An arginine on a short stretch of helix near the N terminus is the most distinctive residue of this site on the UPF0102 protein EDC57_2342, offering both a positive charge and a long aliphatic stem. The site also includes a methionine, nonpolar strand residues, a glycine-rich loop and a run of further arginines.

Target sequence: MRGGDAAGRGRMGEEAALAHLRGHGLRLIARNHRCRAGEIDLVMAEGEVVVFVEVRLRRRSDYGSALESVDARKQRRIAEAARHFLAGHPELARRPARFDVVAVEPSAGGLACRWIRDAFRC

The starting design is a 70-residue minibinder: PLSLEELERVAERSFEELAAATPDPAKYAEEWFEGLYRRLKSAGKVSEQEKPALKYLFLFALEDYEEARR

Backbone model:
Amino acid sequence: MRGGDAAGRGRMGEEAALAHLRGHGLRLIARNHRCRAGEIDLVMAEGEVVVFVEVRLRRRSDYGSALESVDARKQRRIAEAARHFLAGHPELARRPARFDVVAVEPSAGGLACRWIRDAFRC
Amino acid sequence: PLSLEELERVAERSFEELAAATPDPAKYAEEWFEGLYRRLKSAGKVSEQEKPALKYLFLFALEDYEEARR
């Protein structure tokens, strides 16, 4: 009923990104945080750093070498959602924070992730 | 084992068959995909390693279908 196939594909991509980041030692704080102004796919911790993650779903080489950048409007929406999240979690608000991107693509061996640390600043 | 390009074409063709068989492919997509996977696995064409890529590509085809209808 509720599982649109866009939601299913998004879930697959988000799970791949989460596994990738966990494999690099990050811990999950929250997922799918939404507010009126925007949304954040994953909120992770790397040590004391709070990492806000945008997951980008790629079909394949059609967008292969294209920049993994997030446009300025999307950056603003992610930043606003991050401020909203931190307002609800004061214990995290004092920690350094950053914004990362994980691009998820199909590969012959499954799903591949390209992780871009500190992808943009607000 | 199938290449990424072959997985994409198989996924797209299988989705086209589903869309031709029902006006609501989203409703049957999971069951249809599992049937596709089982047939390819038993034929020795895919393994569990390729299943995520095959499913991801199949769901892209469904997304394209749904966008075209909006």

All structures and binding effects described here are computational predictions, and none rests on experimental measurement.

At the start, binder helix 3 lies against target R9, M12, R58, R59 and the segment from V104 to L111, while helix 1 reaches target R59, R60, P106 and S107. Each mutant is compared with the parent sequence, meaning the best design so far.

## Mutant L4V

In the L4V mutant, the predicted interaction with the target is strengthened. Binder position 4, in helix 1, rests against target P106 and S107 with either side chain, and binder P52 gains contact with target G110. The shorter valine may let the binder settle more closely against this loop. L4V is carried forward.

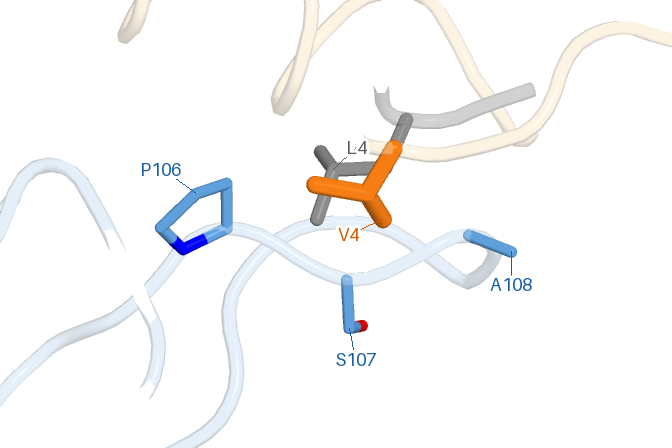
L4V beside target P106, S107 and A108, with the old side chain gray, the new one orange and target residues blue. Only one of the repeated predictions is pictured each time, with dashes for its possible hydrogen bonds; only those that persist from model to model count as bonds in the text.

## Mutant E12K/Q49S

With E12K/Q49S, the binder is expected to bind less avidly, and the parent sequence stands. In helix 1, binder E12 forms a salt bridge with target R59, whereas lysine finds no stable partner. In helix 3, Q49 lies against target G109, while serine only grazes the loop. Binder E63 also loses contact with target R9. Charge reversal beside an arginine is a plausible cause, but neither replacement is tested alone.

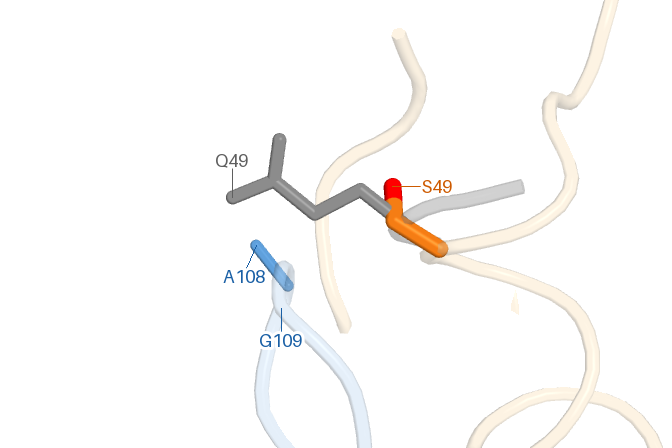
Q49S with target A108 and G109.

## Mutant E63I

Compared with the parent sequence, E63I is judged worse in predicted binding and is dropped. Binder E63, in helix 3, lies against target R9. Isoleucine keeps that contact and adds target A6, while binder L59 and L62 reach target D5. The added packing apparently fails to compensate for removing a polar group beside the arginine.

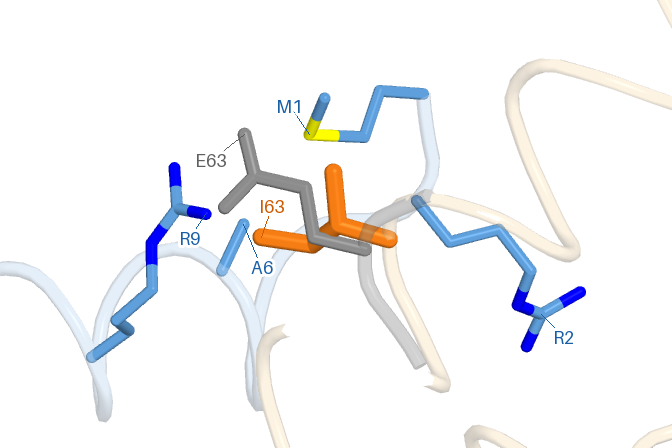
E63I with target M1, R2, A6 and R9.

## Mutant F60D

F60D yields about the same predicted affinity and is not retained. The ring of binder F60, in helix 3, contacts target R9, L57, R58 and R59; aspartate keeps only R59, but forms a salt bridge with it. Binder E12 loses its own bridge to that arginine, and binder Y56 trades a hydrogen bond to the target V104 backbone for one to R9. New polar interactions may offset the lost aromatic packing.

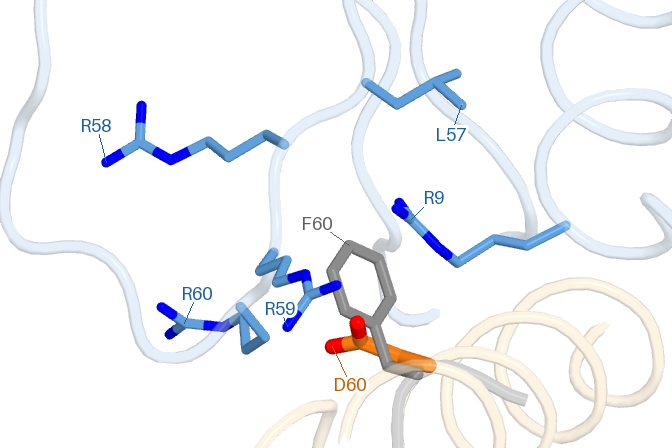
F60D with target R9, L57, R58, R59 and R60.

## Mutant E50F

The modelling points to a probable loss in affinity for E50F, so the parent sequence is kept. Binder E50, in helix 3, only brushes target A108. Phenylalanine packs against that alanine, but binder P52 loses contact with target G110. The rigid ring may shift how the helix meets the loop.

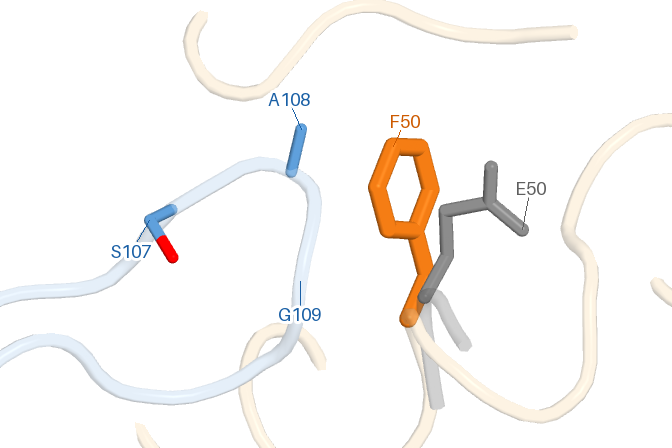
E50F with target S107, A108 and G109.

## Mutant V4H

The V4H mutant is predicted to engage the target far less strongly than the parent sequence and is discarded. Binder V4 sits against target P106 and S107, but with histidine no reliable bound arrangement emerges. Together with L4V, this suggests that the position suits a compact nonpolar group and has little room for a polar ring.

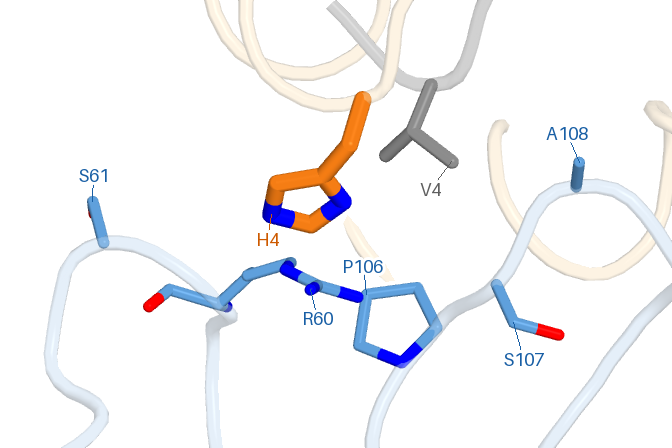
V4H with target R60, S61, P106, S107 and A108.

## Mutant E8W/K55W

In the E8W/K55W mutant, the computed interaction is greatly weakened, and neither replacement is kept. Binder E8, in helix 1, touches target R59 and pairs with the charge of R60, while K55, in helix 3, lies against target M12. The mutant cannot be placed on the target with confidence. Loss of the salt bridge or the bulk of either tryptophan could be responsible.

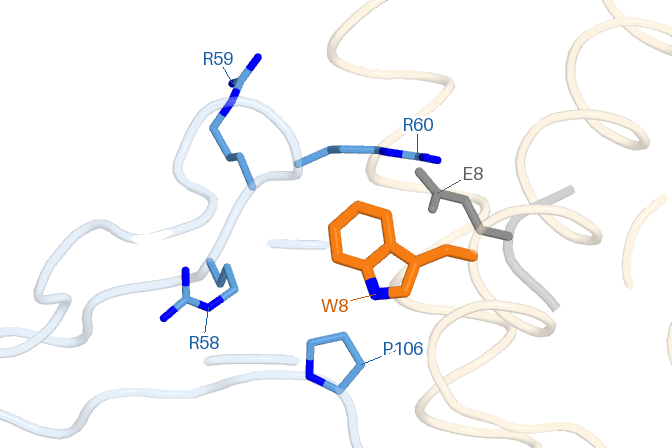
E8W with target R58, R59, R60 and P106.

## Mutant A53Y

With A53Y, the binder is expected to bind much less avidly, so alanine stays. The methyl group of binder A53, in helix 3, fits against target P106 and G110, and the tyrosine mutant has no dependable binding mode. The helix probably approaches the target too closely here to admit an aromatic ring.

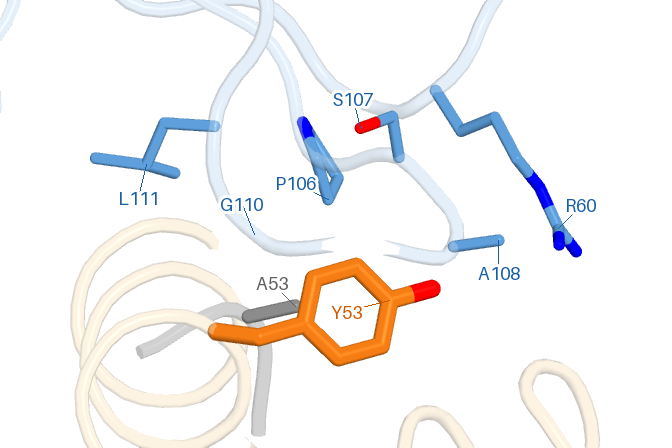
A53Y with target P106, S107, A108, G110 and L111.

## Mutant E50N/L57M

Set against the parent sequence, E50N/L57M is judged worse in modelled binding and is not adopted. Both replacements lie in binder helix 3. Asparagine, like the glutamate before it, only skims the target loop. Binder L57 contacts target R59 and P106, whereas methionine retains only P106. Binder E8 and E12 also lose interactions with target R59, as does binder P52 with target G110. A looser hold on R59 may contribute, although the effects of the replacements cannot be separated.

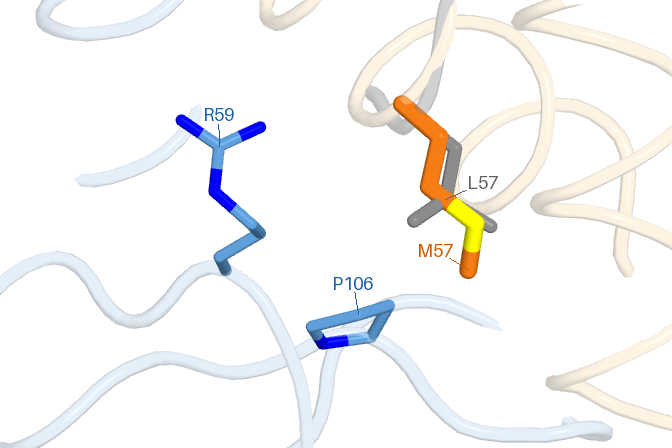
L57M with target R59 and P106.

## Mutant P23K

P23K leaves predicted affinity essentially level and is not carried forward. Position 23 lies in a binder loop, where neither proline nor lysine makes lasting contact with the target, which probably explains the tolerance. Binder E8 loses its packing against target R59 at no evident cost.

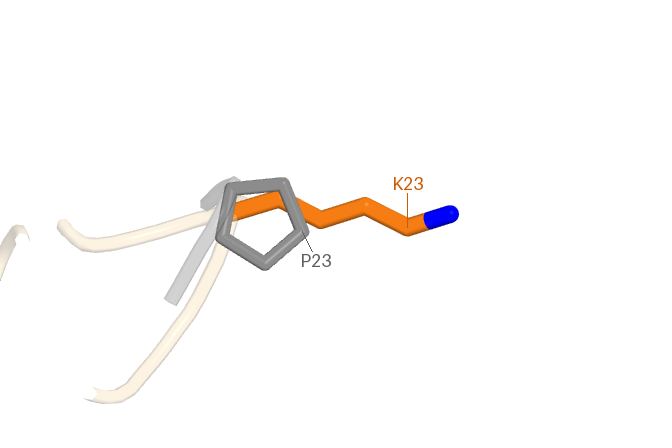
P23K, with no target residue near enough to be drawn.

## Mutant E63Q

For E63Q, the prediction is that affinity probably does not change, and the parent sequence stands. Glutamine at binder position 63 lies against target R9 as glutamate does. Read alongside E63I, this suggests that a long polar side chain matters more here than the negative charge itself.

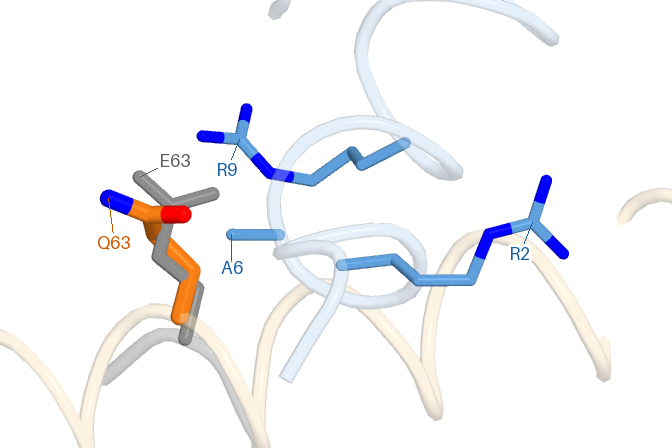
E63Q with target R2, A6 and R9.

## Mutant P52L

The P52L mutant is computed to engage the target about as strongly as the parent sequence, and proline is kept. Binder P52, early in helix 3, touches target G110, and leucine extends this contact to M12 and L111. There appears to be room for a larger nonpolar group, although the wider contact brings no clear benefit.

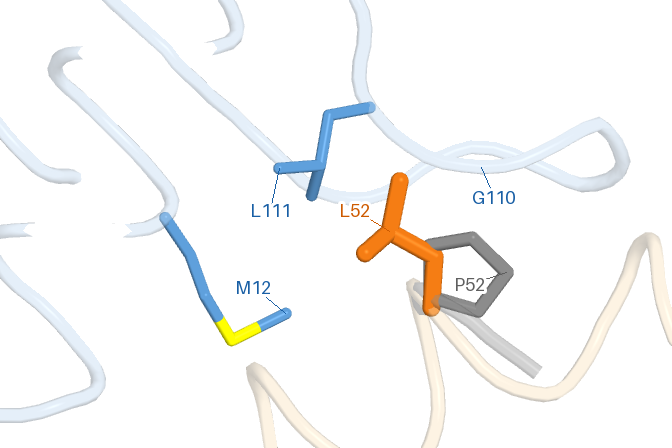
P52L with target M12, G110 and L111.

## Mutant Y56H

In the Y56H mutant, the predicted interaction is severely weakened, and the replacement is rejected. Binder Y56, in helix 3, nestles among target R9, M12, R58, V104, E105, P106 and L111, and hydrogen bonds to the backbone of R58 and V104. Histidine gives no trustworthy model of the complex. Its smaller, more polar ring probably fills this largely nonpolar pocket poorly.

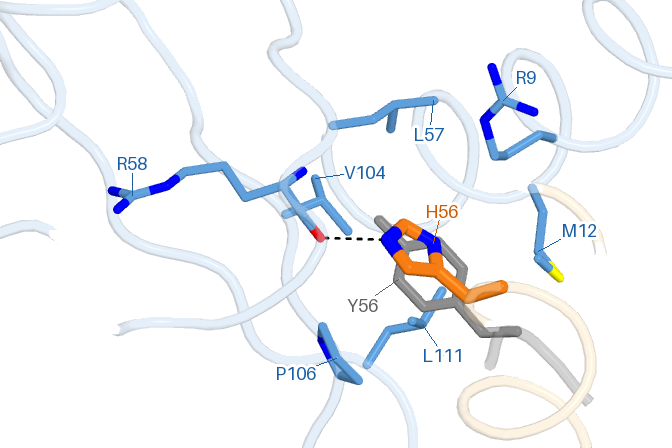
Y56H with target R9, M12, L57, R58, V104, P106 and L111.

## Mutant E50M

With E50M, the binder is expected to bind the target more avidly. Methionine at binder position 50 only brushes target A108, as glutamate does, so the local contacts do not explain the gain. Further along helix 3, binder F60 gains a backbone hydrogen bond to target R9, and binder D64 a salt bridge with the same arginine. The benefit may therefore be indirect; given E50F, simply removing the charge seems insufficient. E50M joins L4V in the parent sequence.

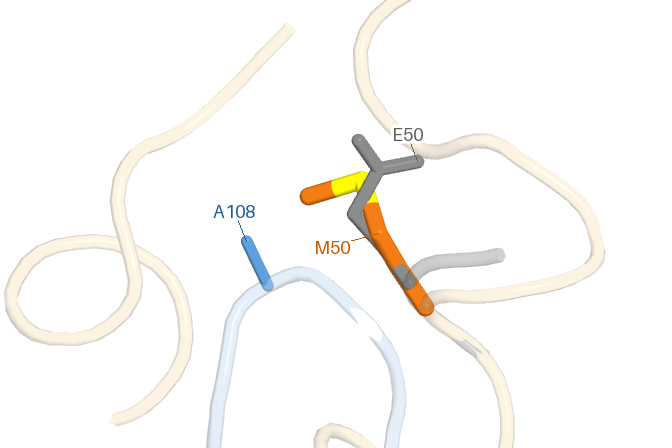
E50M with target A108.

## Mutant A53E

Relative to the new parent sequence, A53E is judged far worse in predicted binding and is discarded. Binder A53 still sits against target P106 and G110, whereas glutamate leaves the binder without a credible placement. Since tyrosine fares similarly, limited space is the simplest explanation, perhaps compounded here by burial of a charge.

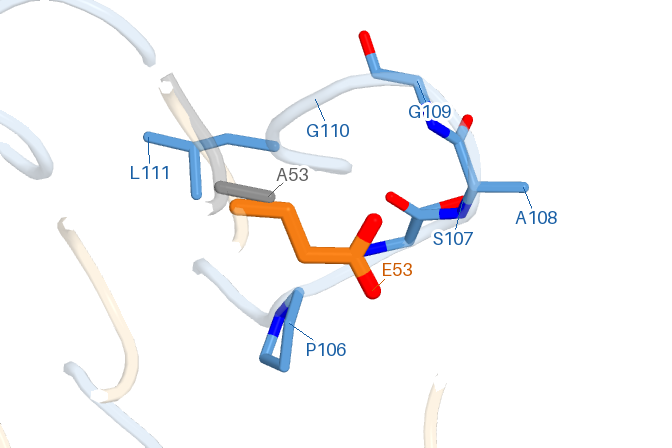
A53E with the target segment from P106 to L111.

## Mutant P52G

P52G leads to a loss in predicted affinity and is not retained. In this parent sequence, binder P52 makes only glancing contact with target M12, G110 and L111, and glycine still grazes M12 and L111. So small a difference explains little. Because leucine is tolerated in the earlier background, the cause may be the flexibility of glycine, which tends to destabilize helices.

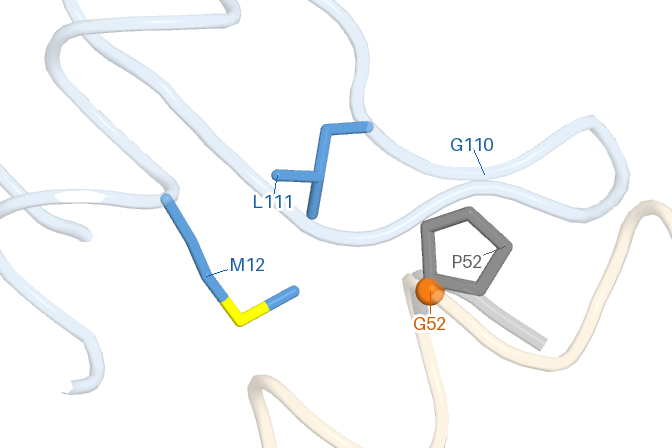
P52G with target M12, G110 and L111.

## Mutant Y56F/F60W

The modelling indicates a probable gain in affinity for Y56F/F60W, and both replacements are carried forward. Binder F56 remains among target R9, M12, L57, P106 and L111, but gives up the tyrosine's hydrogen bonds to the target backbone and its packing against R58 and E105. Binder W60 preserves the contacts of F60 with target R9, L57, R58 and R59, including the backbone hydrogen bond to R9. The tyrosine hydroxyl thus seems dispensable in this combination, and the broader indole may cover the arginines better, but neither replacement can be credited alone.

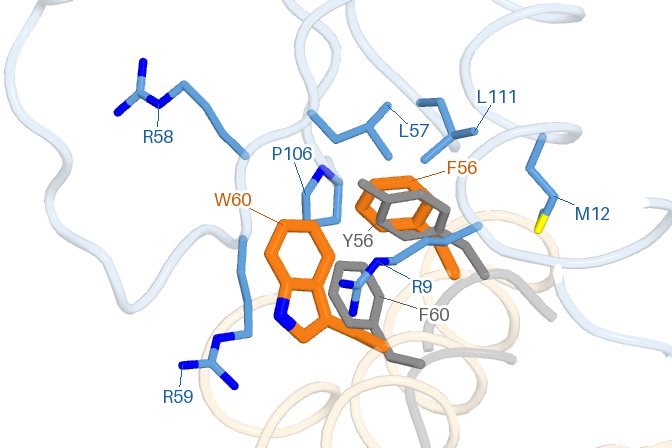
Y56F/F60W with target R9, M12, L57, R58, R59, P106 and L111.

## What the target asks of a binder

The best design of the series is L4V/E50M/Y56F/F60W, which has a confidently modelled interface and far better predicted binding than the starting design.

Final sequence: PLSVEELERVAERSFEELAAATPDPAKYAEEWFEGLYRRLKSAGKVSEQMKPALKFLFLWALEDYEEARR

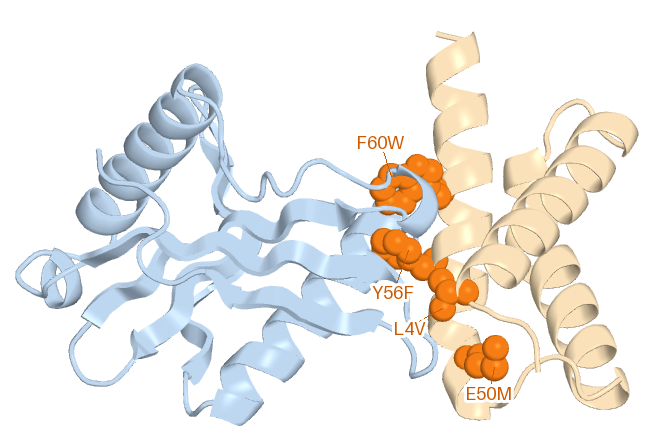
The final complex, with the target pale blue, the binder pale orange and the side chains that differ from the start as orange spheres.

The predictions favor an interface built around binder helix 3, with a large, mostly nonpolar aromatic ring at position 56 in the pocket formed by target R9, M12, L57, P106 and L111. Phenylalanine there, paired with tryptophan at binder position 60, is the best combination examined, although position 60 also tolerates aspartate. Beside target P106, they favor compact side chains on the binder: alanine at 53 and valine at 4. Methionine is preferred at binder position 50, for reasons that remain uncertain, and either proline or leucine serves at 52.

Around this core, the favored design meets the target's arginines with acidic residues. Binder E5 pairs with target R60, binder E8 with target R59, and binder E63 and D64 with target R9, though glutamine at 63 does as well in an earlier background.

The predictions argue most strongly against histidine at binder position 4 or 56 and bulky or charged residues at 53, and also against phenylalanine at 50, glycine at 52 and isoleucine at 63. The pairs E8W/K55W, E12K/Q49S and E50N/L57M are likewise disfavored, the first of them severely. Each disturbs contacts with target R59 or R60, which suggests keeping partners for those arginines in place.